Design review of a minibinder against a DUF7768 domain-containing protein

The binder covers a mostly helical face of a DUF7768 domain-containing protein. Phenylalanine, leucine and valine side chains form a hydrophobic patch in the middle, with acidic residues on one side and lysines and an arginine on the other.

The target sequence is MTKKISKFNAEGYHDPTPHEALTNISKEEKKSKFRPLVYIASPFSGDMKRNAERARGYCRLAVSKGYIPLAPHLHYPQFMDDEDKEERELGLFFGLVLLGKCNEMWVFNKISAGVAKEIAKAKKRGMPIKYFNDRCEEVDGL

The starting binder has three helices and 73 residues: MSEELRKFLDLFEKAAEEVKDDPGITKGPDIEVKIDAGESDKSFIKKLKEILKEGGSPNAILKVIREYKELKQ

A model of the two together, with the target as the first chain:
Amino acid sequence: MTKKISKFNAEGYHDPTPHEALTNISKEEKKSKFRPLVYIASPFSGDMKRNAERARGYCRLAVSKGYIPLAPHLHYPQFMDDEDKEERELGLFFGLVLLGKCNEMWVFNKISAGVAKEIAKAKKRGMPIKYFNDRCEEVDGL
Amino acid sequence: MSEELRKFLDLFEKAAEEVKDDPGITKGPDIEVKIDAGESDKSFIKKLKEILKEGGSPNAILKVIREYKELKQ
Repeated sequence: MTKKISKFNAEGYHDPTPHEALTNISKEEKKSKFRPLVYIASPFSGDMKRNAERARGYCRLAVSKGYIPLAPHLHYPQFMDDEDKEERELGLFFGLVLLGKCNEMWVFNKISAGVAKEIAKAKKRGMPIKYFNDRCEEVDGL
Repeated sequence: MSEELRKFLDLFEKAAEEVKDDPGITKGPDIEVKIDAGESDKSFIKKLKEILKEGGSPNAILKVIREYKELKQ
């Protein structure tokens, strides 16, 4: 981890971003305790505005349970065209790589084809996976 | 380059180094794509998409990302 990583977003919200995740990993190593990093997988296509709002809610849930969330929906819309189907494939590629920094994965609502690929990758890495319904209640599968 | 994109690309590079040997990620040919000095963020992202559509490797993606960061310094 490097000192050059800073946390912020344009609106001043405490965004559980990649920067915060990297910073917290370093802090936890020094204290010999570790707060787990969780990859938030939720619907991406469709109503992007609503999906981003939902993802922020899922991140707040993760924080309330002691996790540091990594949510692609909070990153990608800041620099990609939501209406471009082909950018979903790039987002999936980014997500598959970013899973490598996470300790577990949480899947919300439904499993799209893209999320199914992320689940398969997480299983190969031996990552714990939790599933949540529309009411943010943990379930055995979707 | 927007600050949000720069932060994301920094994180992505770090994550990619830790998984560069994963067979599920390393597949694909090296596809060389040039980045112009006046490249926009949107055009840059489209070039990354083209590399993926052609089955390009993570190394090809990383090379283009590094070049873009360098040019937009």

All structures and effects on binding described here are computed predictions, not laboratory measurements. Each design modifies the best one so far, called the reference, which is initially the starting binder.

The first design is L5V+K7M, in helix 1. Binder L5 rests against target F79, while K7 has no consistent partner. Introducing the pair decreases predicted affinity. The variant cannot be placed reliably on the target, so its contacts are unknown. Valine may be too short to reach F79, but the effects of the two changes cannot be separated.

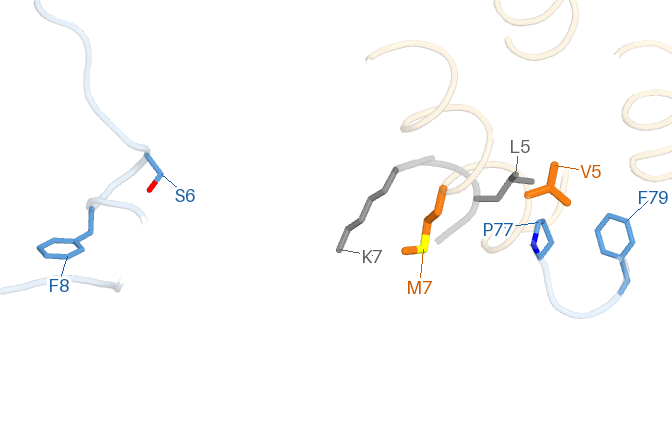
L5V+K7M near target S6, F8, P77 and F79, with old side chains in gray, new ones in orange and target residues in blue. Throughout, dashed lines are the polar contacts of just the one model drawn; the text counts only contacts that most of the models share.

F12L changes a helix 1 ring that sits among target F93, F94 and V97. In this variant, predicted recognition of the target is poorer than in the reference. No dependable bound arrangement emerges. Leucine is still hydrophobic, but probably fills this part of the patch less well.

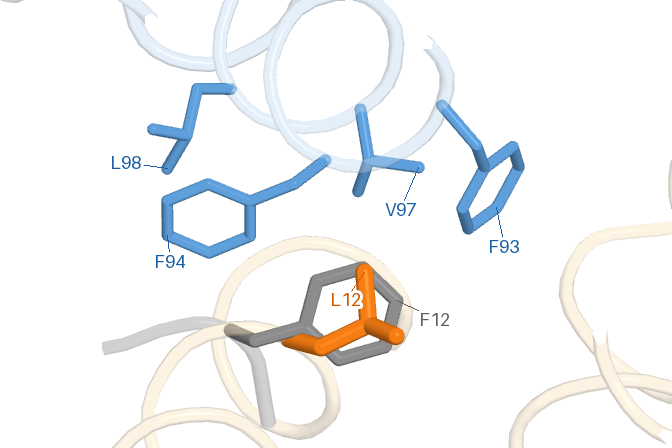
F12L beside target F93, F94, V97 and L98.

F12I replaces the same ring with a side chain branched close to the backbone. As a variant of the reference, it is expected to be a weaker binder. Its placement is also uncertain. The two results suggest that hydrophobicity alone is not enough here, and F12 stays.

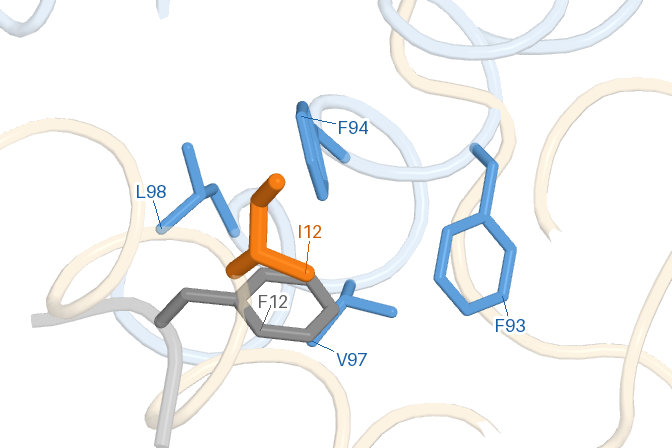
F12I, overlaid on the reference's bound position, with target F93, F94, V97 and L98.

I25F lies in the loop after helix 1, where the isoleucine touches target V97. With this change, the binder is predicted to hold the target far more firmly, and it becomes the reference. The contacts do not explain the gain: F25 has no consistent partner in this model, and the salt bridge from binder D22 to target K121 is lost.

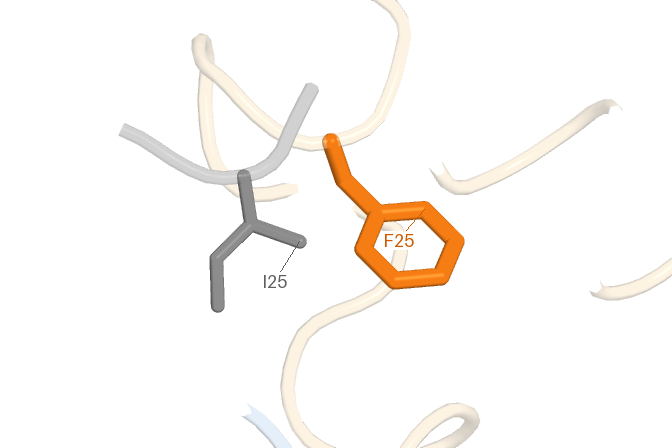
I25F, with the previous binder overlaid on the new bound position and no target residue near enough to draw.

E4W+K42A replaces a helix 1 glutamate that grazes target Q78 and a helix 2 lysine that forms a salt bridge with target D81. Compared with the reference, the pair is predicted to reduce affinity greatly. The complex is too uncertain to assign contacts. Losing the charge pair, adding a bulky ring, or both could be responsible.

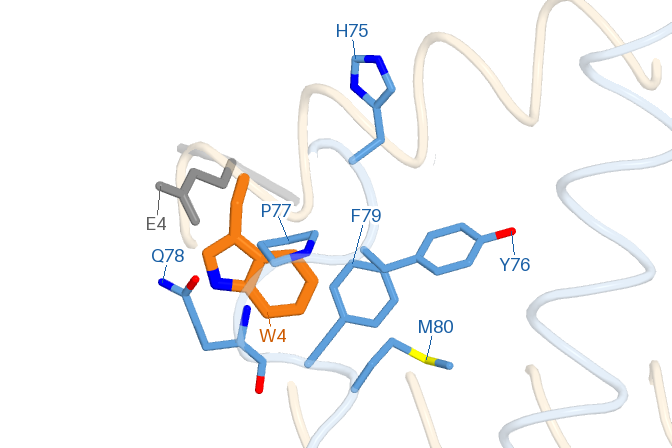
E4W, overlaid on the reference's bound position, with target residues H75 through M80.

P58L changes a helix 3 proline that lies against target F93. Introducing it greatly increases predicted affinity, and it joins I25F in the reference. L58 still meets F93, and now binder F25 does too. Binder E18 gains contact with target G100, and D22 recovers its salt bridge to target K121. Leucine may offer a better hydrophobic fit or a more regular helix, helping the nearby loop settle onto the target.

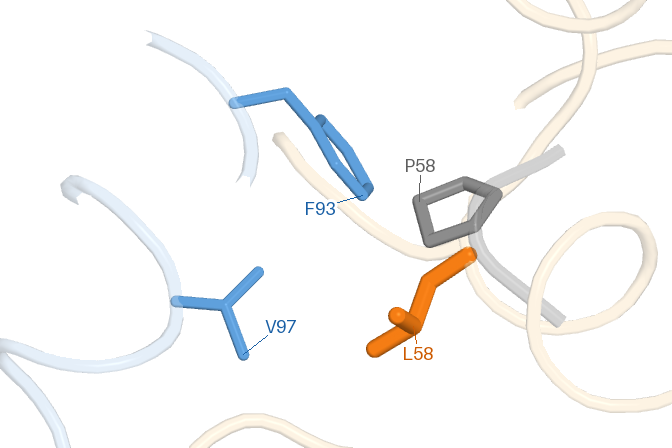
P58L beside target F93 and V97.

L52K puts a charge in helix 2, where the leucine touches target L90 and F93. In this variant, modelled recognition is about equal to that of the reference, which is retained. K52 keeps the F93 contact but loses L90, and binder E50 comes near the like-charged target E86. The hydrocarbon stem of lysine probably covers part of leucine's role.

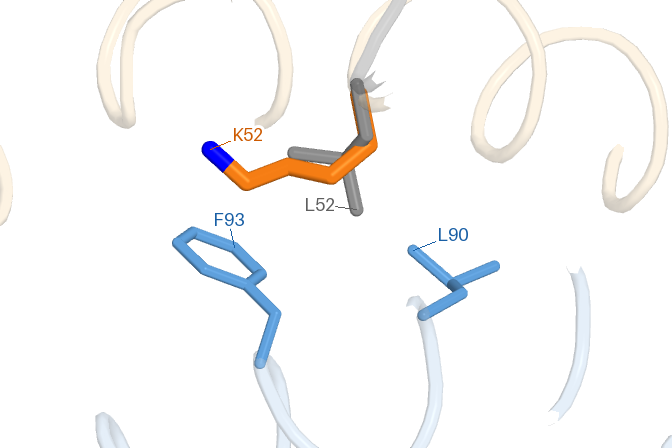
L52K with target L90 and F93, the previous binder overlaid on the new bound position.

A15Y enlarges a helix 1 alanine nestled against target V97, L98 and K101. The variant is predicted to be about as effective a binder as the reference and is not kept. Tyrosine retains target L98 and K101 and reaches L37 and L70, but other contacts disappear, including binder L11 with target L98 and binder F12 with target F93. The gains and losses may cancel.

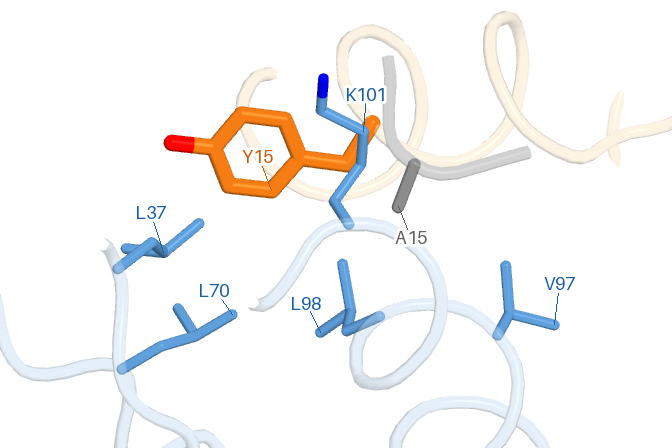
A15Y among target L37, L70, V97, L98 and K101.

G24D+L52K changes a loop glycine with no regular target contact, along with the leucine that touches target L90 and F93. With both, the binder is expected to hold the target more firmly, and this design becomes the reference. D24 forms salt bridges with target K121 and K124, while K52 lies against F93. Since L52K alone made little difference, the gain probably comes from placing an acid beside the target's basic edge.

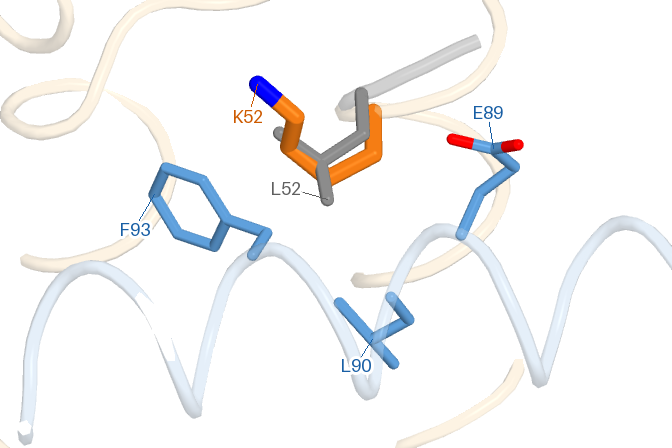
The L52K change of G24D+L52K, with target E89, L90 and F93.

F12W+V19D enlarges the ring that meets target F93, F94 and V97, and puts an acid in place of a helix 1 valine that skims target V97, G100 and R125. Compared with the reference, it is predicted to reduce affinity sharply. W12 keeps the old contacts, adds target L98 and hydrogen bonds to the F94 backbone. D19 pairs with target K121 and R125, but binder D22 and D24 both lose K121, although D22 gains K124. The new acid may compete with the loop for partners, or tryptophan may crowd the patch; neither change is isolated.

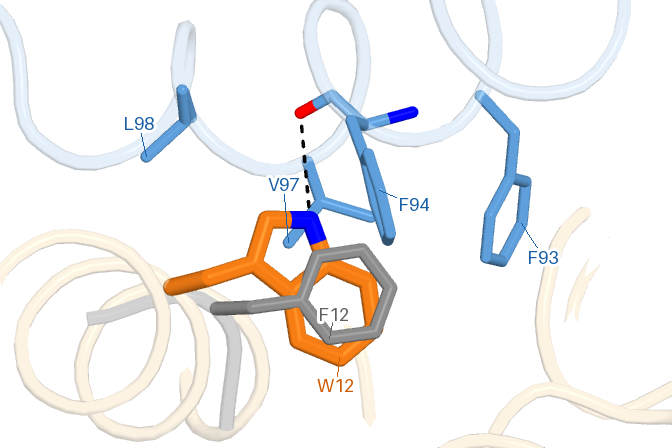
F12W against target F93, F94, V97 and L98.

A16M lengthens a helix 1 residue in marginal contact with target V97. Introducing it decreases computed affinity. Methionine engages V97 no better, and binder F12 loses target F93 while binder L11 gains target L70. The extra bulk may shift helix 1 without adding a useful contact of its own.

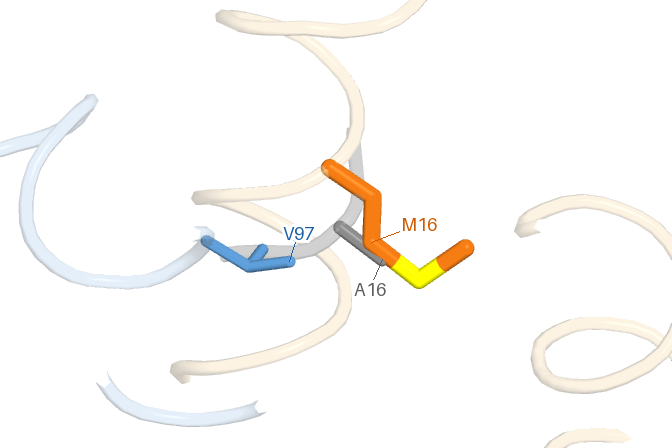
A16M beside target V97.

I61V shortens a helix 3 side chain that rests on target F93. Predicted recognition is about the same as in the reference, so I61 stays. Valine still reaches F93, which suggests that the extra carbon of isoleucine matters little.

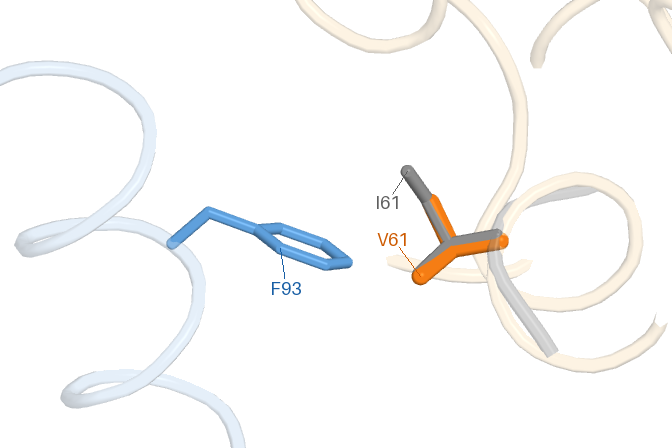
I61V beside target F93.

F8Y adds a hydroxyl to a helix 1 ring that contacts target Y76 and F94. The variant is modelled as a roughly equally effective binder and is not carried forward. Y8 keeps those partners and also meets target P72, H75, F79 and L98, while binder I45 loses F79. The shared aromatic ring probably does the useful work, and the wider spread of contacts brings no evident benefit.

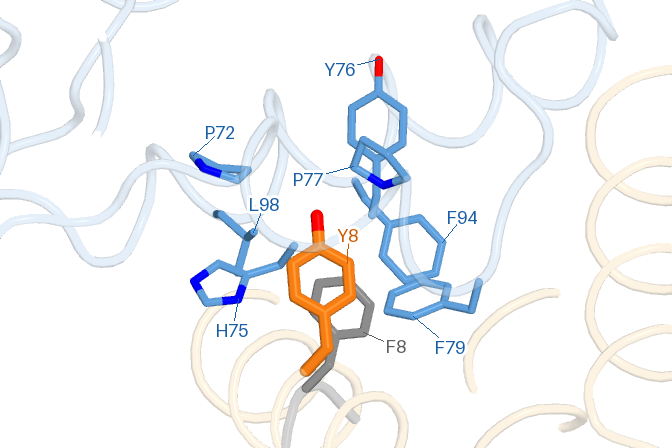
F8Y among target P72, H75, Y76, P77, F79, F94 and L98.

D24N+K52I neutralizes both the loop aspartate paired with target K121 and K124 and the lysine lying on target F93. With these changes, the binder is predicted to hold the target far less firmly. N24 only brushes K121, while I52 keeps the F93 contact. The lost salt bridges are a likely cause, consistent with the G24D+L52K result, though a poor fit for isoleucine may add to the cost.

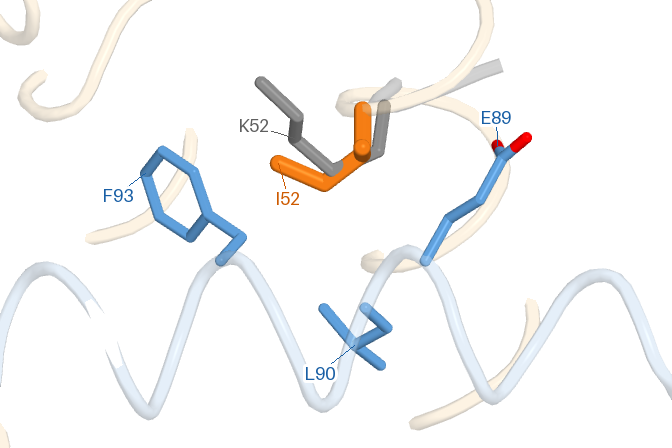
K52I with target E89, L90 and F93.

V19H replaces the valine that lightly contacts target V97, G100 and R125. Compared with the reference, it is predicted to reduce affinity. Histidine lies against V97 and R125, hydrogen bonding to R125 and the V97 backbone. Binder K7 also gains contacts with target H19, L22 and T23, while binder E18 loses target K101. A larger residue may displace its neighbor E18, but the contacts do not clearly account for the result.

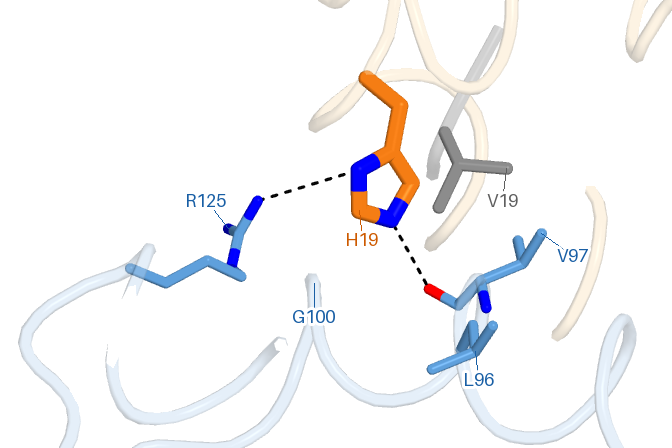
V19H near target L96, V97, G100 and R125.

F8D+L11I changes the ring that touches target Y76 and F94 and the helix 1 leucine that covers target L98. Introducing the pair decreases predicted affinity. D8 only grazes target H75, Y76 and P77, I11 makes faint contact with target H75 and L98, and binder I61 loses target F93. Trading a ring for a charge beside a hydrophobic surface is plausibly costly, although L11I may also contribute.

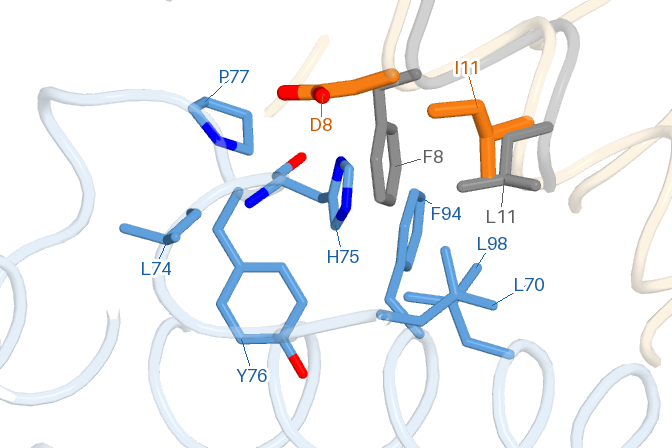
F8D+L11I with target L70, L74, H75, Y76, P77, F94 and L98.

K49N replaces a helix 2 lysine that forms salt bridges with target D84 and E87 and lies along E86, E87 and L90. In this variant, computed recognition about matches the reference, which keeps K49. Asparagine loses the salt bridges but still touches E86, E87 and L90. These charge pairs may be worth little because water competes for them.

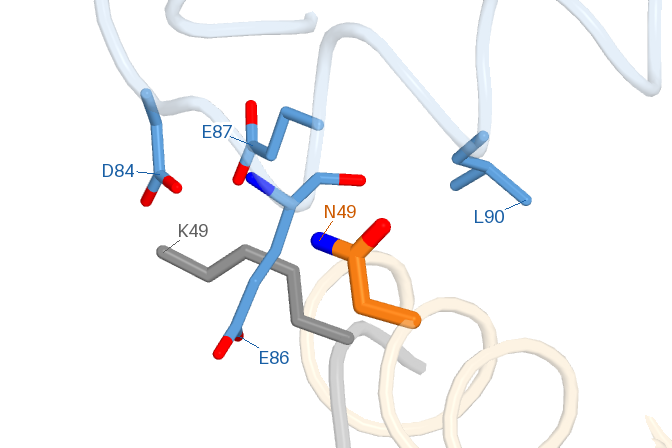
K49N beside target D84, E86, E87 and L90.

V19Y+I45W puts large rings in place of the valine near target V97, G100 and R125 and a helix 2 isoleucine resting on target F79. The variant is expected to be a much weaker binder than the reference. Y19 contacts V97 and G100 and hydrogen bonds to the G100 backbone, while W45 exchanges F79 for target P77, M80, L90 and F94. Binder E18 leaves target G100 and K101 and pairs with R125. Either ring could be pushing the binder out of its preferred fit.

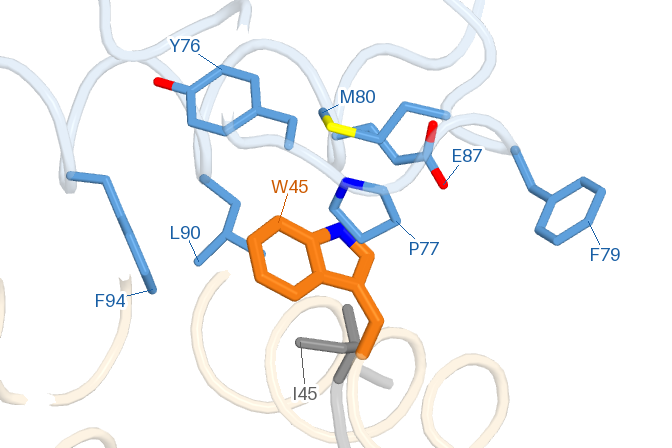
I45W among target Y76, P77, F79, M80, E87, L90 and F94.

The best design overall is G24D+I25F+L52K+P58L. It is predicted to bind far better than the starting binder, and its interface is modelled with confidence.

Its sequence is MSEELRKFLDLFEKAAEEVKDDPDFTKGPDIEVKIDAGESDKSFIKKLKEIKKEGGSLNAILKVIREYKELKQ

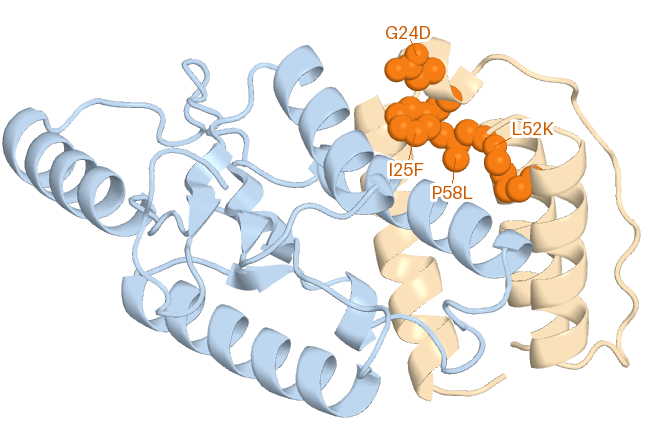
The whole final complex, with the target in pale blue, the binder in pale orange and side chains that differ from the start as orange spheres.

The predictions favor a binder that covers the target's hydrophobic patch closely. In helix 1, this means rings at F8 and F12, with L11 and A15 alongside, together facing target Y76, F93, F94, V97 and L98. Position 8 accepts tyrosine, whereas phenylalanine fares best of the residues tried at 12. The largest predicted gains come from phenylalanine at binder position 25, which in the best design touches target F93, L96, V97 and K121, and leucine at 58, also against F93. Binder I45, L48 and I61 complete the hydrophobic cover, and positions 15, 52 and 61 tolerate some variation.

At the edges, the predictions favor an acidic binder loop, with D22 and D24 facing target K121, K124 and R125. Binder K49 and K53 meet the acidic side, though the charge at 49 appears dispensable. The changes to avoid are leucine or isoleucine at 12, methionine at 16 and histidine at 19. Paired changes also caution, less directly, against other replacements of V19, an acid at 8, loss of the acid at 24, and tryptophan at 4, 12 or 45. Added contacts often displace existing ones on this surface, so they are not in themselves a sign of higher predicted affinity.